The target is the chaperone protein HscA from Betaproteobacteria, and the sequence used here may cover only one of its domains. The binding site was a largely helical surface, with hydrophobic patches bordered by charged and polar side chains.

Target sequence: MTTNIEANIVVKPSYGLSEEQILTMLKSSFGAAEADKQARALAEAKVEATGLILAIEAALQQDSHLLTDAEKFAILEALSQLKALIDGVDHHAIHQATEALNVATEAFAAKRMDASVSRALTGKDVAQLDL

The starting design was a minibinder of 67 residues: SKEEYLKKLLKIFFELIKEQGGNFNFIVAFDYFEAIVEEIKKEGIPATKDEYYELKKEFLEIIKEQQ

In silico complex, binder last:
């Protein structure tokens, strides 16, 4: 199974290394590449989660009065679950909790947009010009 | 024209979301929406309620499509 996929990979002896030594080096590189890939996935999941946590906490400080009790509870529960996972090593679980938190904030974002539209359309959002 | 300007803002928003690789969330969608509302106000464009709601609809739909 290994031969056809690797048709464009030429294994040549290099400066006294045997074919077996070259193959061993390639196998070690594949293992290191997979470990690096998993570390990158974890780091990316943590960066995404941290950004969302900070954004939601700021939004709650400014606009939590727009939420029903049920909406607020759902957001706080999803936030707590993500915070419990974020320092761990399971990037899949972090991603799932991040998505759950995102879904939990849909109505919140919609209500914040409605408030922004109301401010833009009212005379109170028109600053006193040149005053 | 006003309609052309609002369409350009939407197009810019969609290009930003595409460049982000579909990682936008609902709270981030609000941040872009607020920025567009502030730009409309700054330019003195008298956008209607219906036009603002169309902007809102587009922002939320992009995020839902990623779910």
């Amino acid at each position: 199974m290994t031969t056809n996929i690797e048709a464009n990979i030429v294994v040549k002896p290099s400066y006294g290394l045997s074919e077996e030594q070259i193959l061993t080096m390639l196998k070690s590189s594949f293992g290191a590449a997979e470990a690096d890939k998993q570390a990158r996935a974890l780091a990316e999941a943590k960066v995404e989660a941290t950004g969302l946590i900070l954004a939601i906490e700021a939004a709650l400080q400014q606009d939590s009065h727009l939420l029903t009790d049920a909406e607020k509870f759902a957001i706080l529960e999803a936030l707590s679950q993500l915070k419990a996972l974020i320092d761990g090593v399971d990037h899949h679980a972090i991603h799932q909790a991040t998505e759950a938190l995102n879904v939990a904030t849909e109505a919140f974002a919609a209500k914040r947009m409605d408030a922004s539209v109301s401010r833009a359309l009212t005379g109170k959002d028109v600053a006193q010009l040149d005053l | 024209s006003k309609e052309e300007y609002l369409k350009k803002l939407l197009k810019i928003f969609f290009e930003l979301i595409k460049e982000q690789g579909g990682n936008f969330n609902f709270i981030v969608a609000f941040d872009y929406f607020e920025a567009i509302v502030e730009e409309i106000k700054k330019e003195g464009i008298p956008a209607t309620k219906d036009e603002y709601y169309e902007l809102k609809k587009e922002f939320l739909e992009i995020i839902k499509e990623q779910q």

Every structure and effect described here was computed, and none was measured in an experiment.

In the starting model, the binder's second helix set Phe26 against the target's Asn102 and Glu106, and Ile27 against its Ala55, Ile56, Ala59, Thr105 and Phe108. Phe30 and Phe33 on the same helix met the target's Met113, while the third helix added both packing and salt bridges. Each step altered the best binder so far, called the reference, and was compared with it.

The first step, F26Y + Y52F + K56Y, sent computed binding sharply down. Binder Phe26 had rested on the target's Asn102 and Glu106, Tyr52 had covered its Val117, Ala120 and Leu121, and Lys56 had formed a salt bridge with its Asp114. Tyrosine cannot replace that charge pairing, but the variant had no reliable bound structure, and no single substitution could be blamed.

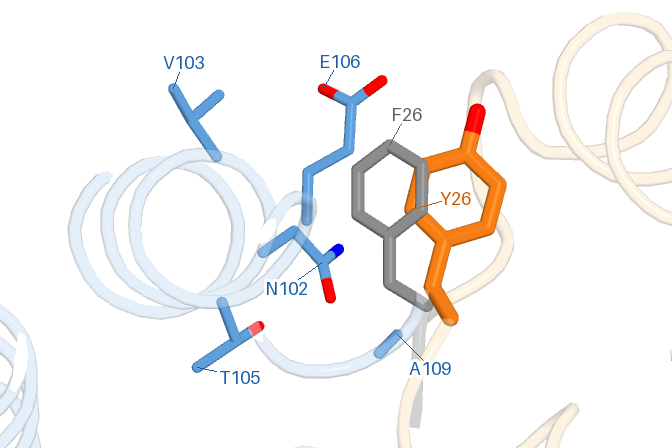
F26Y beside target Asn102 and Glu106, with the old side chain in gray, the new one in orange and the target's residues in blue. The close-ups each come from a single predicted structure, whose polar contacts are dashed; the text goes by what most predictions agree on, which may be fewer bonds.

With F26E + F33L + K64Q, predicted affinity was far lower, and the binder could not be placed with confidence. Glutamate at binder position 26 would bring a negative charge near the target's Glu106, just as glutamine removed Lys64's salt bridge to that residue. Leucine also offered less surface than Phe33 to the target's Met113 and Val117. Any of these could have contributed.

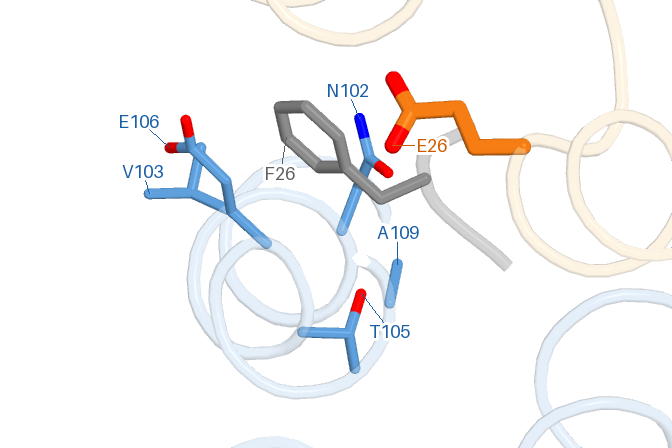
F26E near target Asn102 and Glu106, with the variant overlaid on the reference pose.

Y52K + Y53F + K56M caused a large decrease in predicted affinity and left the binding mode uncertain. A charged lysine replaced the binder's ring over the hydrophobic Val117, Ala120 and Leu121 of the target, while neutral methionine replaced the partner of target Asp114. Both seemed likelier causes than the change at binder Tyr53, which had only grazed Asp114.

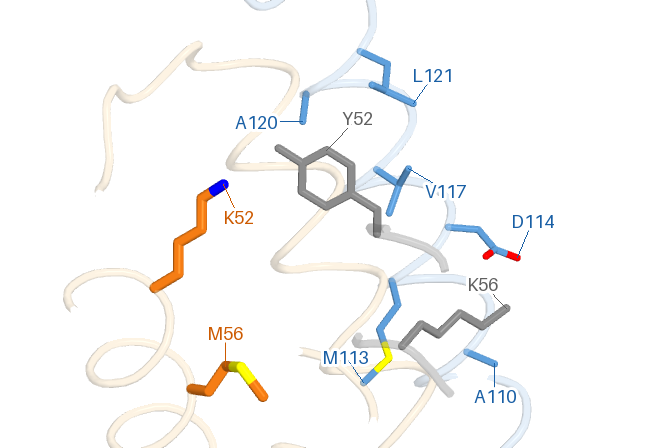
Y52K and K56M overlaid on the reference pose, near target Met113, Asp114, Val117 and Leu121.

Computed binding also fell steeply for F30D + F33W + Y52M, with no dependable complex predicted. All of the replaced binder rings had packed along the target's stretch from Arg112 to Leu121. Aspartate is a poor cover for a methionine such as target Met113, tryptophan needs extra room, and methionine lacks tyrosine's flat face, though these effects could not be separated.

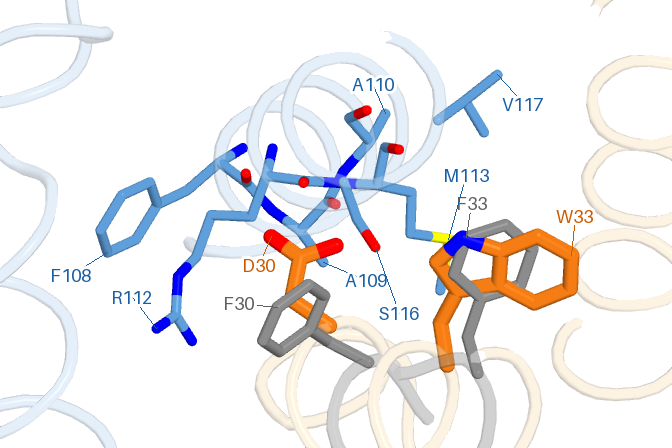
F30D and F33W overlaid on the reference pose, near target Arg112, Met113 and Val117.

Q67N left predicted affinity about the same. The binder's C-terminal residue brushed the target's Glu99 and Asn102 with either amide, so its length apparently mattered little. Binder Tyr53 picked up a contact with target Val117 without evident benefit, and the reference was retained.

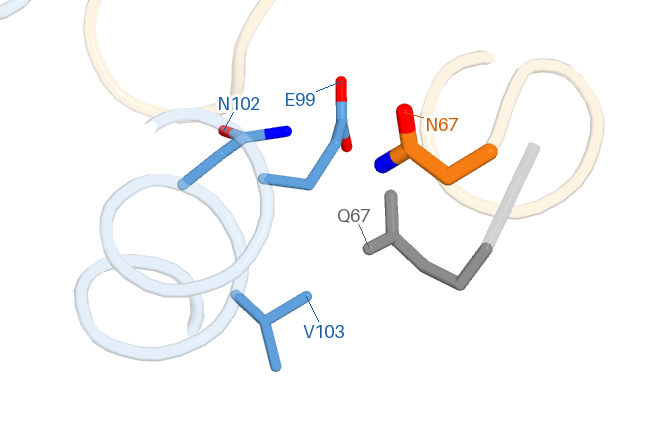
Q67N beside target Glu99, Asn102 and Val103.

F33L alone made predicted affinity much lower. Binder Phe33 had lain against the target's Met113 and Val117, and with leucine there was no longer a trustworthy pose. Since leucine is hydrophobic too, the site probably needed the size or shape of the ring. This substitution could also have been enough to explain the second step.

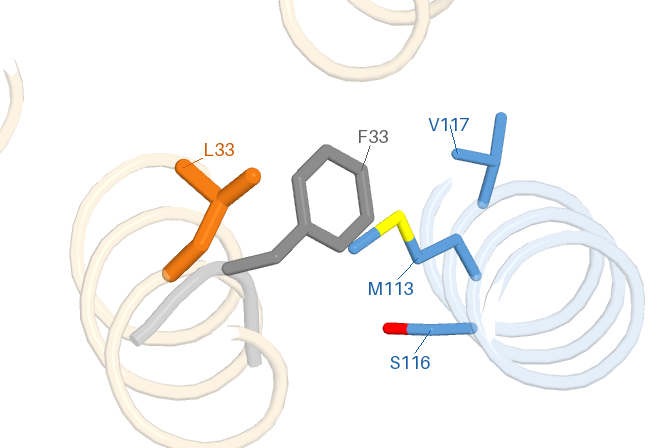
F33L overlaid on the reference pose, near target Met113, Ser116 and Val117.

For F30R + F33Y + L60G, computed binding went far down and the placement became unreliable. Each of the original binder residues had touched the target's Met113. Arginine brought a like charge toward target Arg112, tyrosine added a hydroxyl to a hydrophobic contact, and glycine removed a side chain altogether. Together they may have dismantled the packing around that methionine.

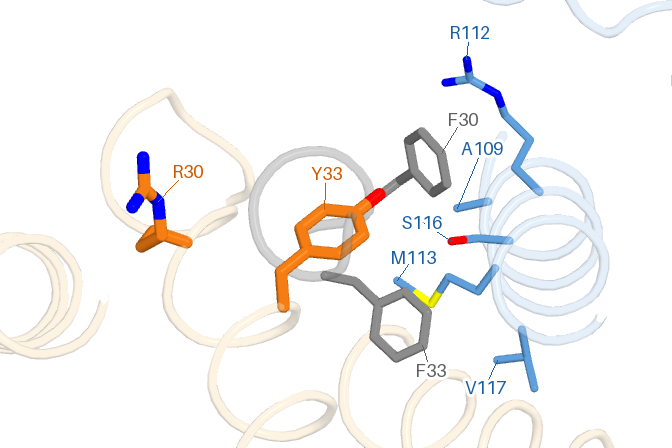
F30R and F33Y overlaid on the reference pose, near target Arg112, Met113 and Val117.

Predicted affinity decreased greatly with F26K, which gave no convincing complex. A lysine might have paired with the target's Glu106, but binder Phe26 had packed against both that residue and Asn102, while its backbone hydrogen-bonded to Asn102. The ring may have helped seat that backbone. Tyrosine and glutamate had also appeared here in weakly predicted variants, consistent with a specific need for phenylalanine.

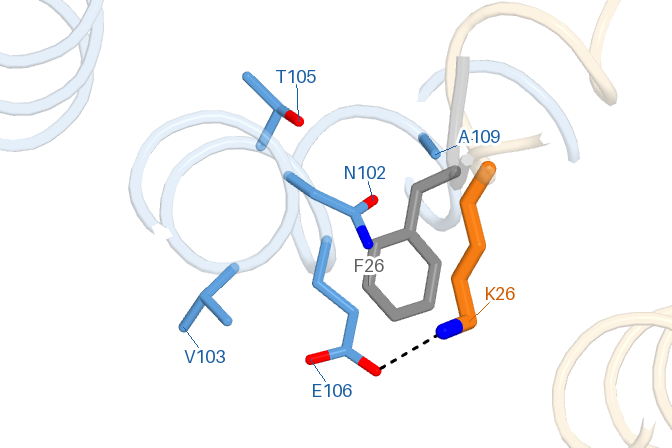
F26K beside target Asn102, Thr105 and Glu106.

F33M + K49R + K56L lowered computed binding by a wide margin, leaving the new contacts unresolved. The binder again lost its ring against the target's Met113 and Val117, along with its salt bridge to Asp114. Arginine in place of binder Lys49, which had packed on target Leu121, was the mildest change chemically, but its own effect was hidden.

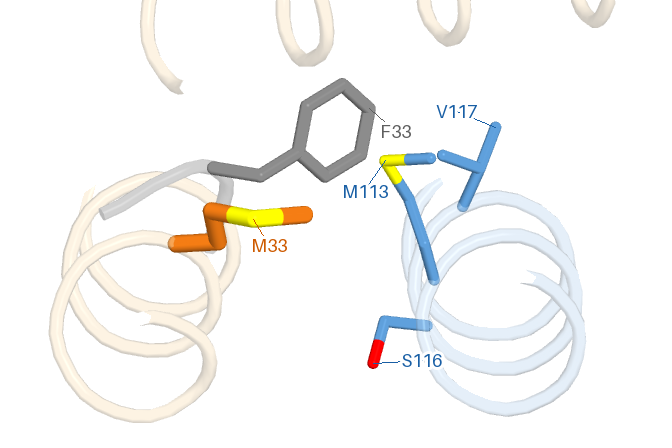
F33M beside target Met113, Ser116 and Val117.

Predicted affinity held roughly steady with F30L. Leucine packed against the target's Arg112 and Met113 just as phenylalanine had. The same exchange had been costly at binder position 33, so the two neighbors on Met113 evidently had different needs, with a nonaromatic hydrophobic group sufficient at position 30. The reference kept Phe30.

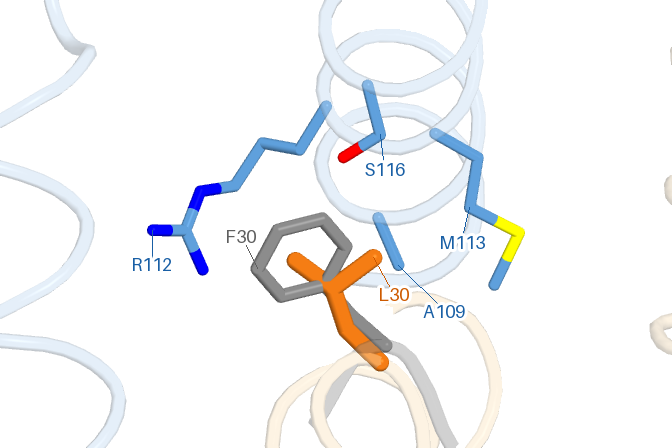
F30L beside target Arg112 and Met113.

N25D + K41R + Y52S gave a far lower predicted affinity and no well-defined binding mode. Binder Asn25 had leaned on the target's Leu52 and Asn102, and Lys41 on its Ala120. Aspartate put a charge beside a leucine, and serine was probably too small to cover the patch that binder Tyr52 had occupied, although neither was tested alone.

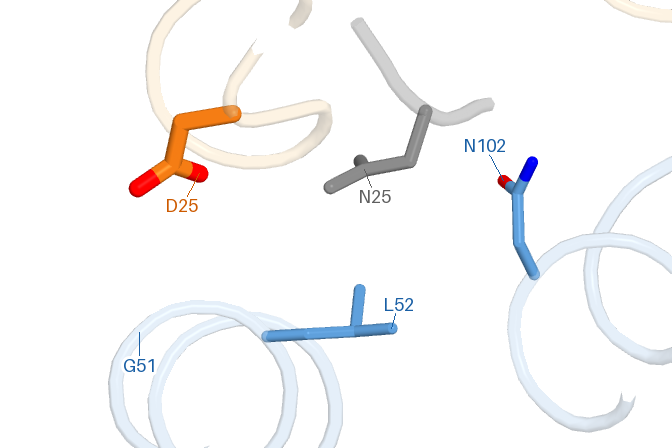
N25D overlaid on the reference pose, near target Gly51, Leu52 and Asn102.

With A29G, computed binding went up, and the variant became the reference. Ala29, in the binder's second helix, had made only marginal contact with the target's Met113, and glycine made no consistent contact at all. Losing the methyl group may have let the helix settle differently, but the contacts did not explain the gain. In this model, binder Gln67 hydrogen-bonded to target Asn102, and binder Lys64 no longer held its salt bridge.

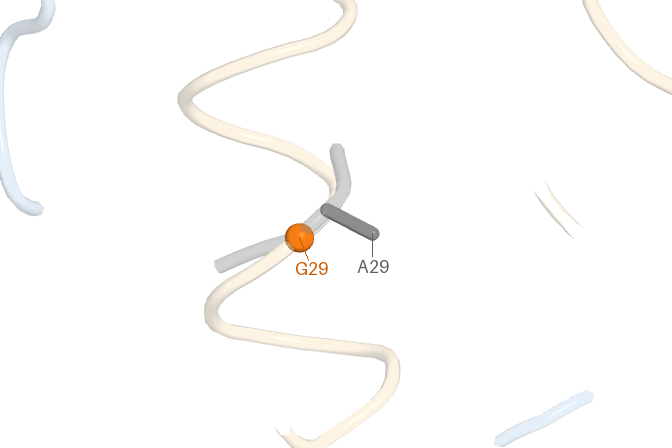
A29G with the two binders superimposed and no target residue close enough to be drawn.

V37Y + E39A + Y52M produced a large drop in predicted affinity, and the complex could not be modelled reliably. Binder Val37 had just reached the target's Ser116 and Ala120, while Glu39 had no lasting contact. Crowding by the new tyrosine was one possible cause, and loss of the binder's Tyr52 ring from target Val117, Ala120 and Leu121 was another.

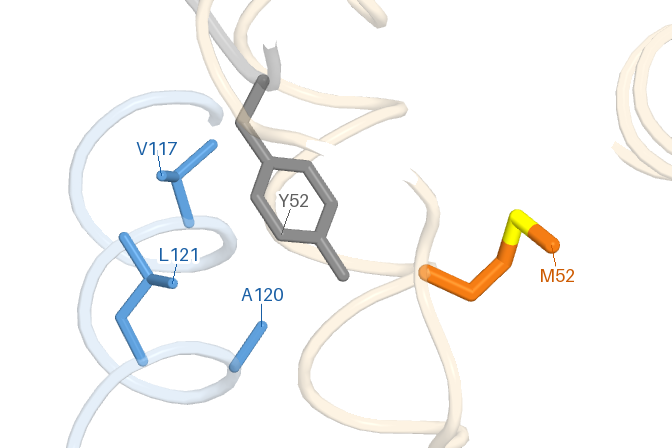
Y52M overlaid on the reference pose, near target Val117, Ala120 and Leu121.

Computed binding was much weaker for Y5F + F33L + Q67G, again without a credible pose. Binder Tyr5 lay outside the interface, and glycine removed the Gln67 side chain next to target Asn102. The simplest suspect was F33L, which had already been damaging by itself at the contact with target Met113 and Val117.

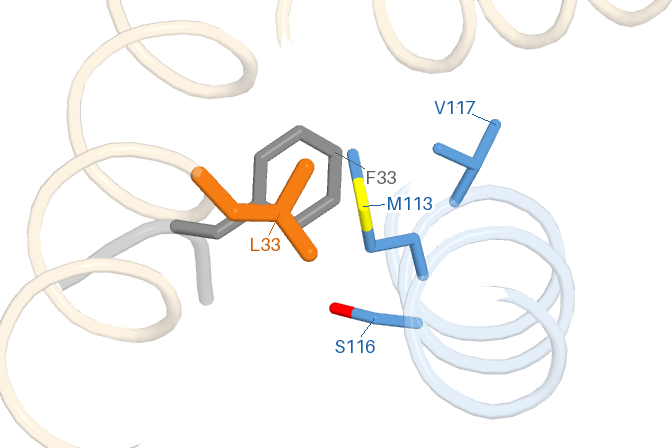
F33L beside target Met113, Ser116 and Val117.

A35P decreased predicted affinity. Neither residue made steady contact with the target, yet binder Glu34 lost its hydrogen bond to target Ser116, and binder Lys41 came away from target Ala120. Proline cannot donate a helical backbone hydrogen bond, so it probably distorted the second helix and displaced those side chains.

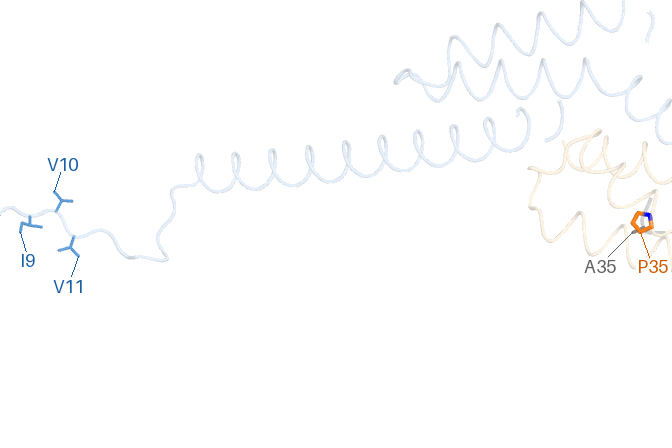
A35P with target Ile9, Val10 and Val11.

I36M + K49R + K64R increased predicted affinity, and all three substitutions were carried into the new reference. Binder position 36 stayed out of the interface, and Arg49 packed on target Leu121 as lysine had. The visible difference was binder Arg64, which packed against target Glu106 and formed a salt bridge where the preceding reference's lysine had no stable contact. Arginine's reach and broad charged group suit such a pairing, but no variant isolated its contribution.

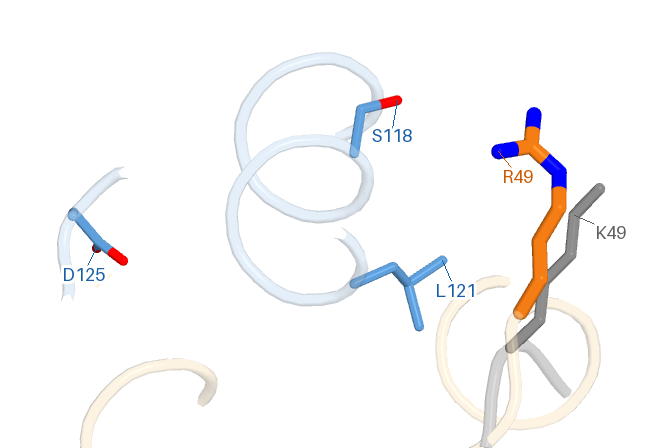
K49R beside target Ser118, Leu121 and Asp125.

V37I sent computed binding far down. Isoleucine touched the target's Ser116 and Ala120 as lightly as valine had, but the binder's pose shifted. The contacts alone did not account for the size of the loss. There may have been little room for a larger side chain here, which would also fit the earlier variant carrying tyrosine.

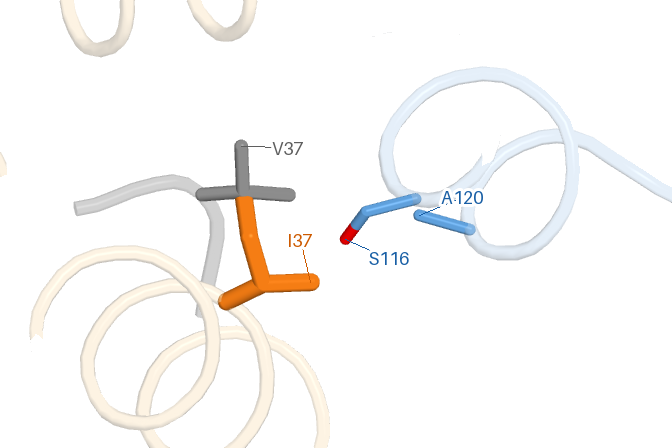
V37I beside target Ser116 and Ala120.

N23R made no appreciable difference to predicted affinity. In the loop before the binder's second helix, Asn23 had packed against target Glu48, whereas arginine formed a salt bridge with target Glu99. Trading one peripheral contact for another apparently brought no net gain, and the reference stood.

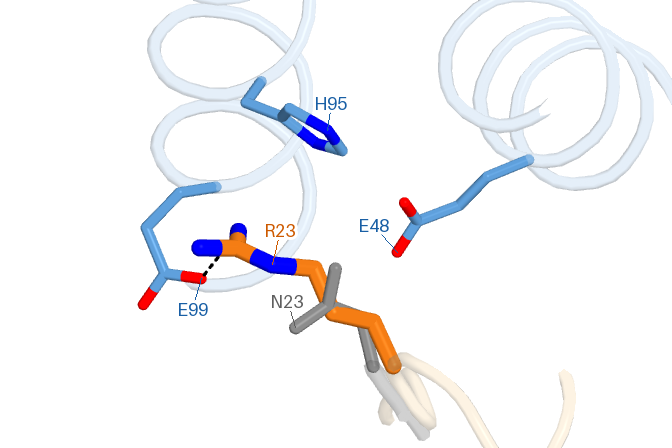
N23R among target Glu48, His95 and Glu99.

Under N25Y + E34Q + R49N, predicted affinity was much lower and the docking uncertain. Tyrosine added bulk where binder Asn25 met the target's Leu52 and Asn102. Binder Glu34 had hydrogen-bonded to target Ser116 and paired with Arg119, a salt bridge that glutamine cannot make. Asparagine at binder position 49 also had less reach toward target Leu121. The loss could have come from any of them.

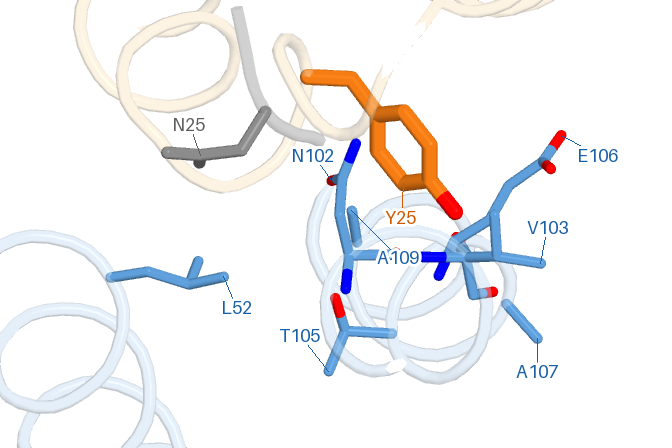
N25Y overlaid on the reference pose, near target Leu52, Asn102 and Glu106.

The best design overall carried A29G + I36M + K49R + K64R. Its predicted affinity was far higher than that of the starting design, and its interface was modelled with confidence.

Final sequence: SKEEYLKKLLKIFFELIKEQGGNFNFIVGFDYFEAMVEEIKKEGIPATRDEYYELKKEFLEIIREQQ

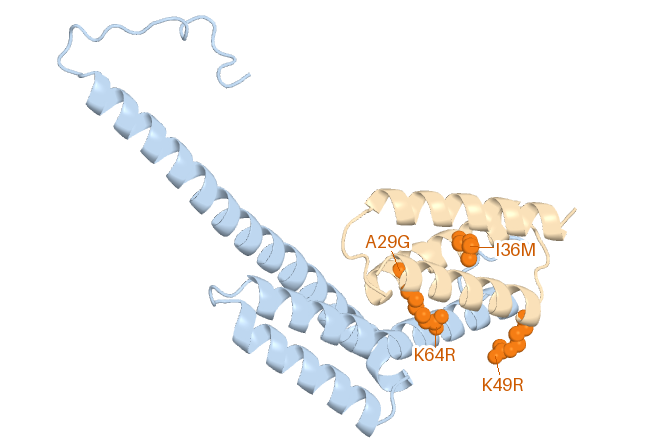
The whole final complex, with the target in pale blue, the binder in pale orange and the side chains that differ from the start as orange spheres.

For this target, the predictions favored a hydrophobic center with charge pairs around it. The clearest needs were binder Phe26 against target Asn102 and Glu106, and binder Phe33 against target Met113 and Val117. Position 30 accepted either phenylalanine or leucine over target Arg112 and Met113. Binder Ile27, never varied, filled the patch around target Ile56 and Phe108, while Tyr52 covered target Val117, Ala120 and Leu121 and Leu60 helped enclose Met113.

Around that center, the favored design paired binder Glu34 with target Arg119, Lys56 with Asp114, and Arg64 with Glu106. The evidence for these, as for Tyr52 and Leu60, came from contacts and combined substitutions, so it was less direct. The predictions also preferred glycine at binder position 29 and allowed some freedom at positions 23 and 67. They argued against replacing Phe26 or Phe33, enlarging Val37, or putting proline in the middle of the second helix.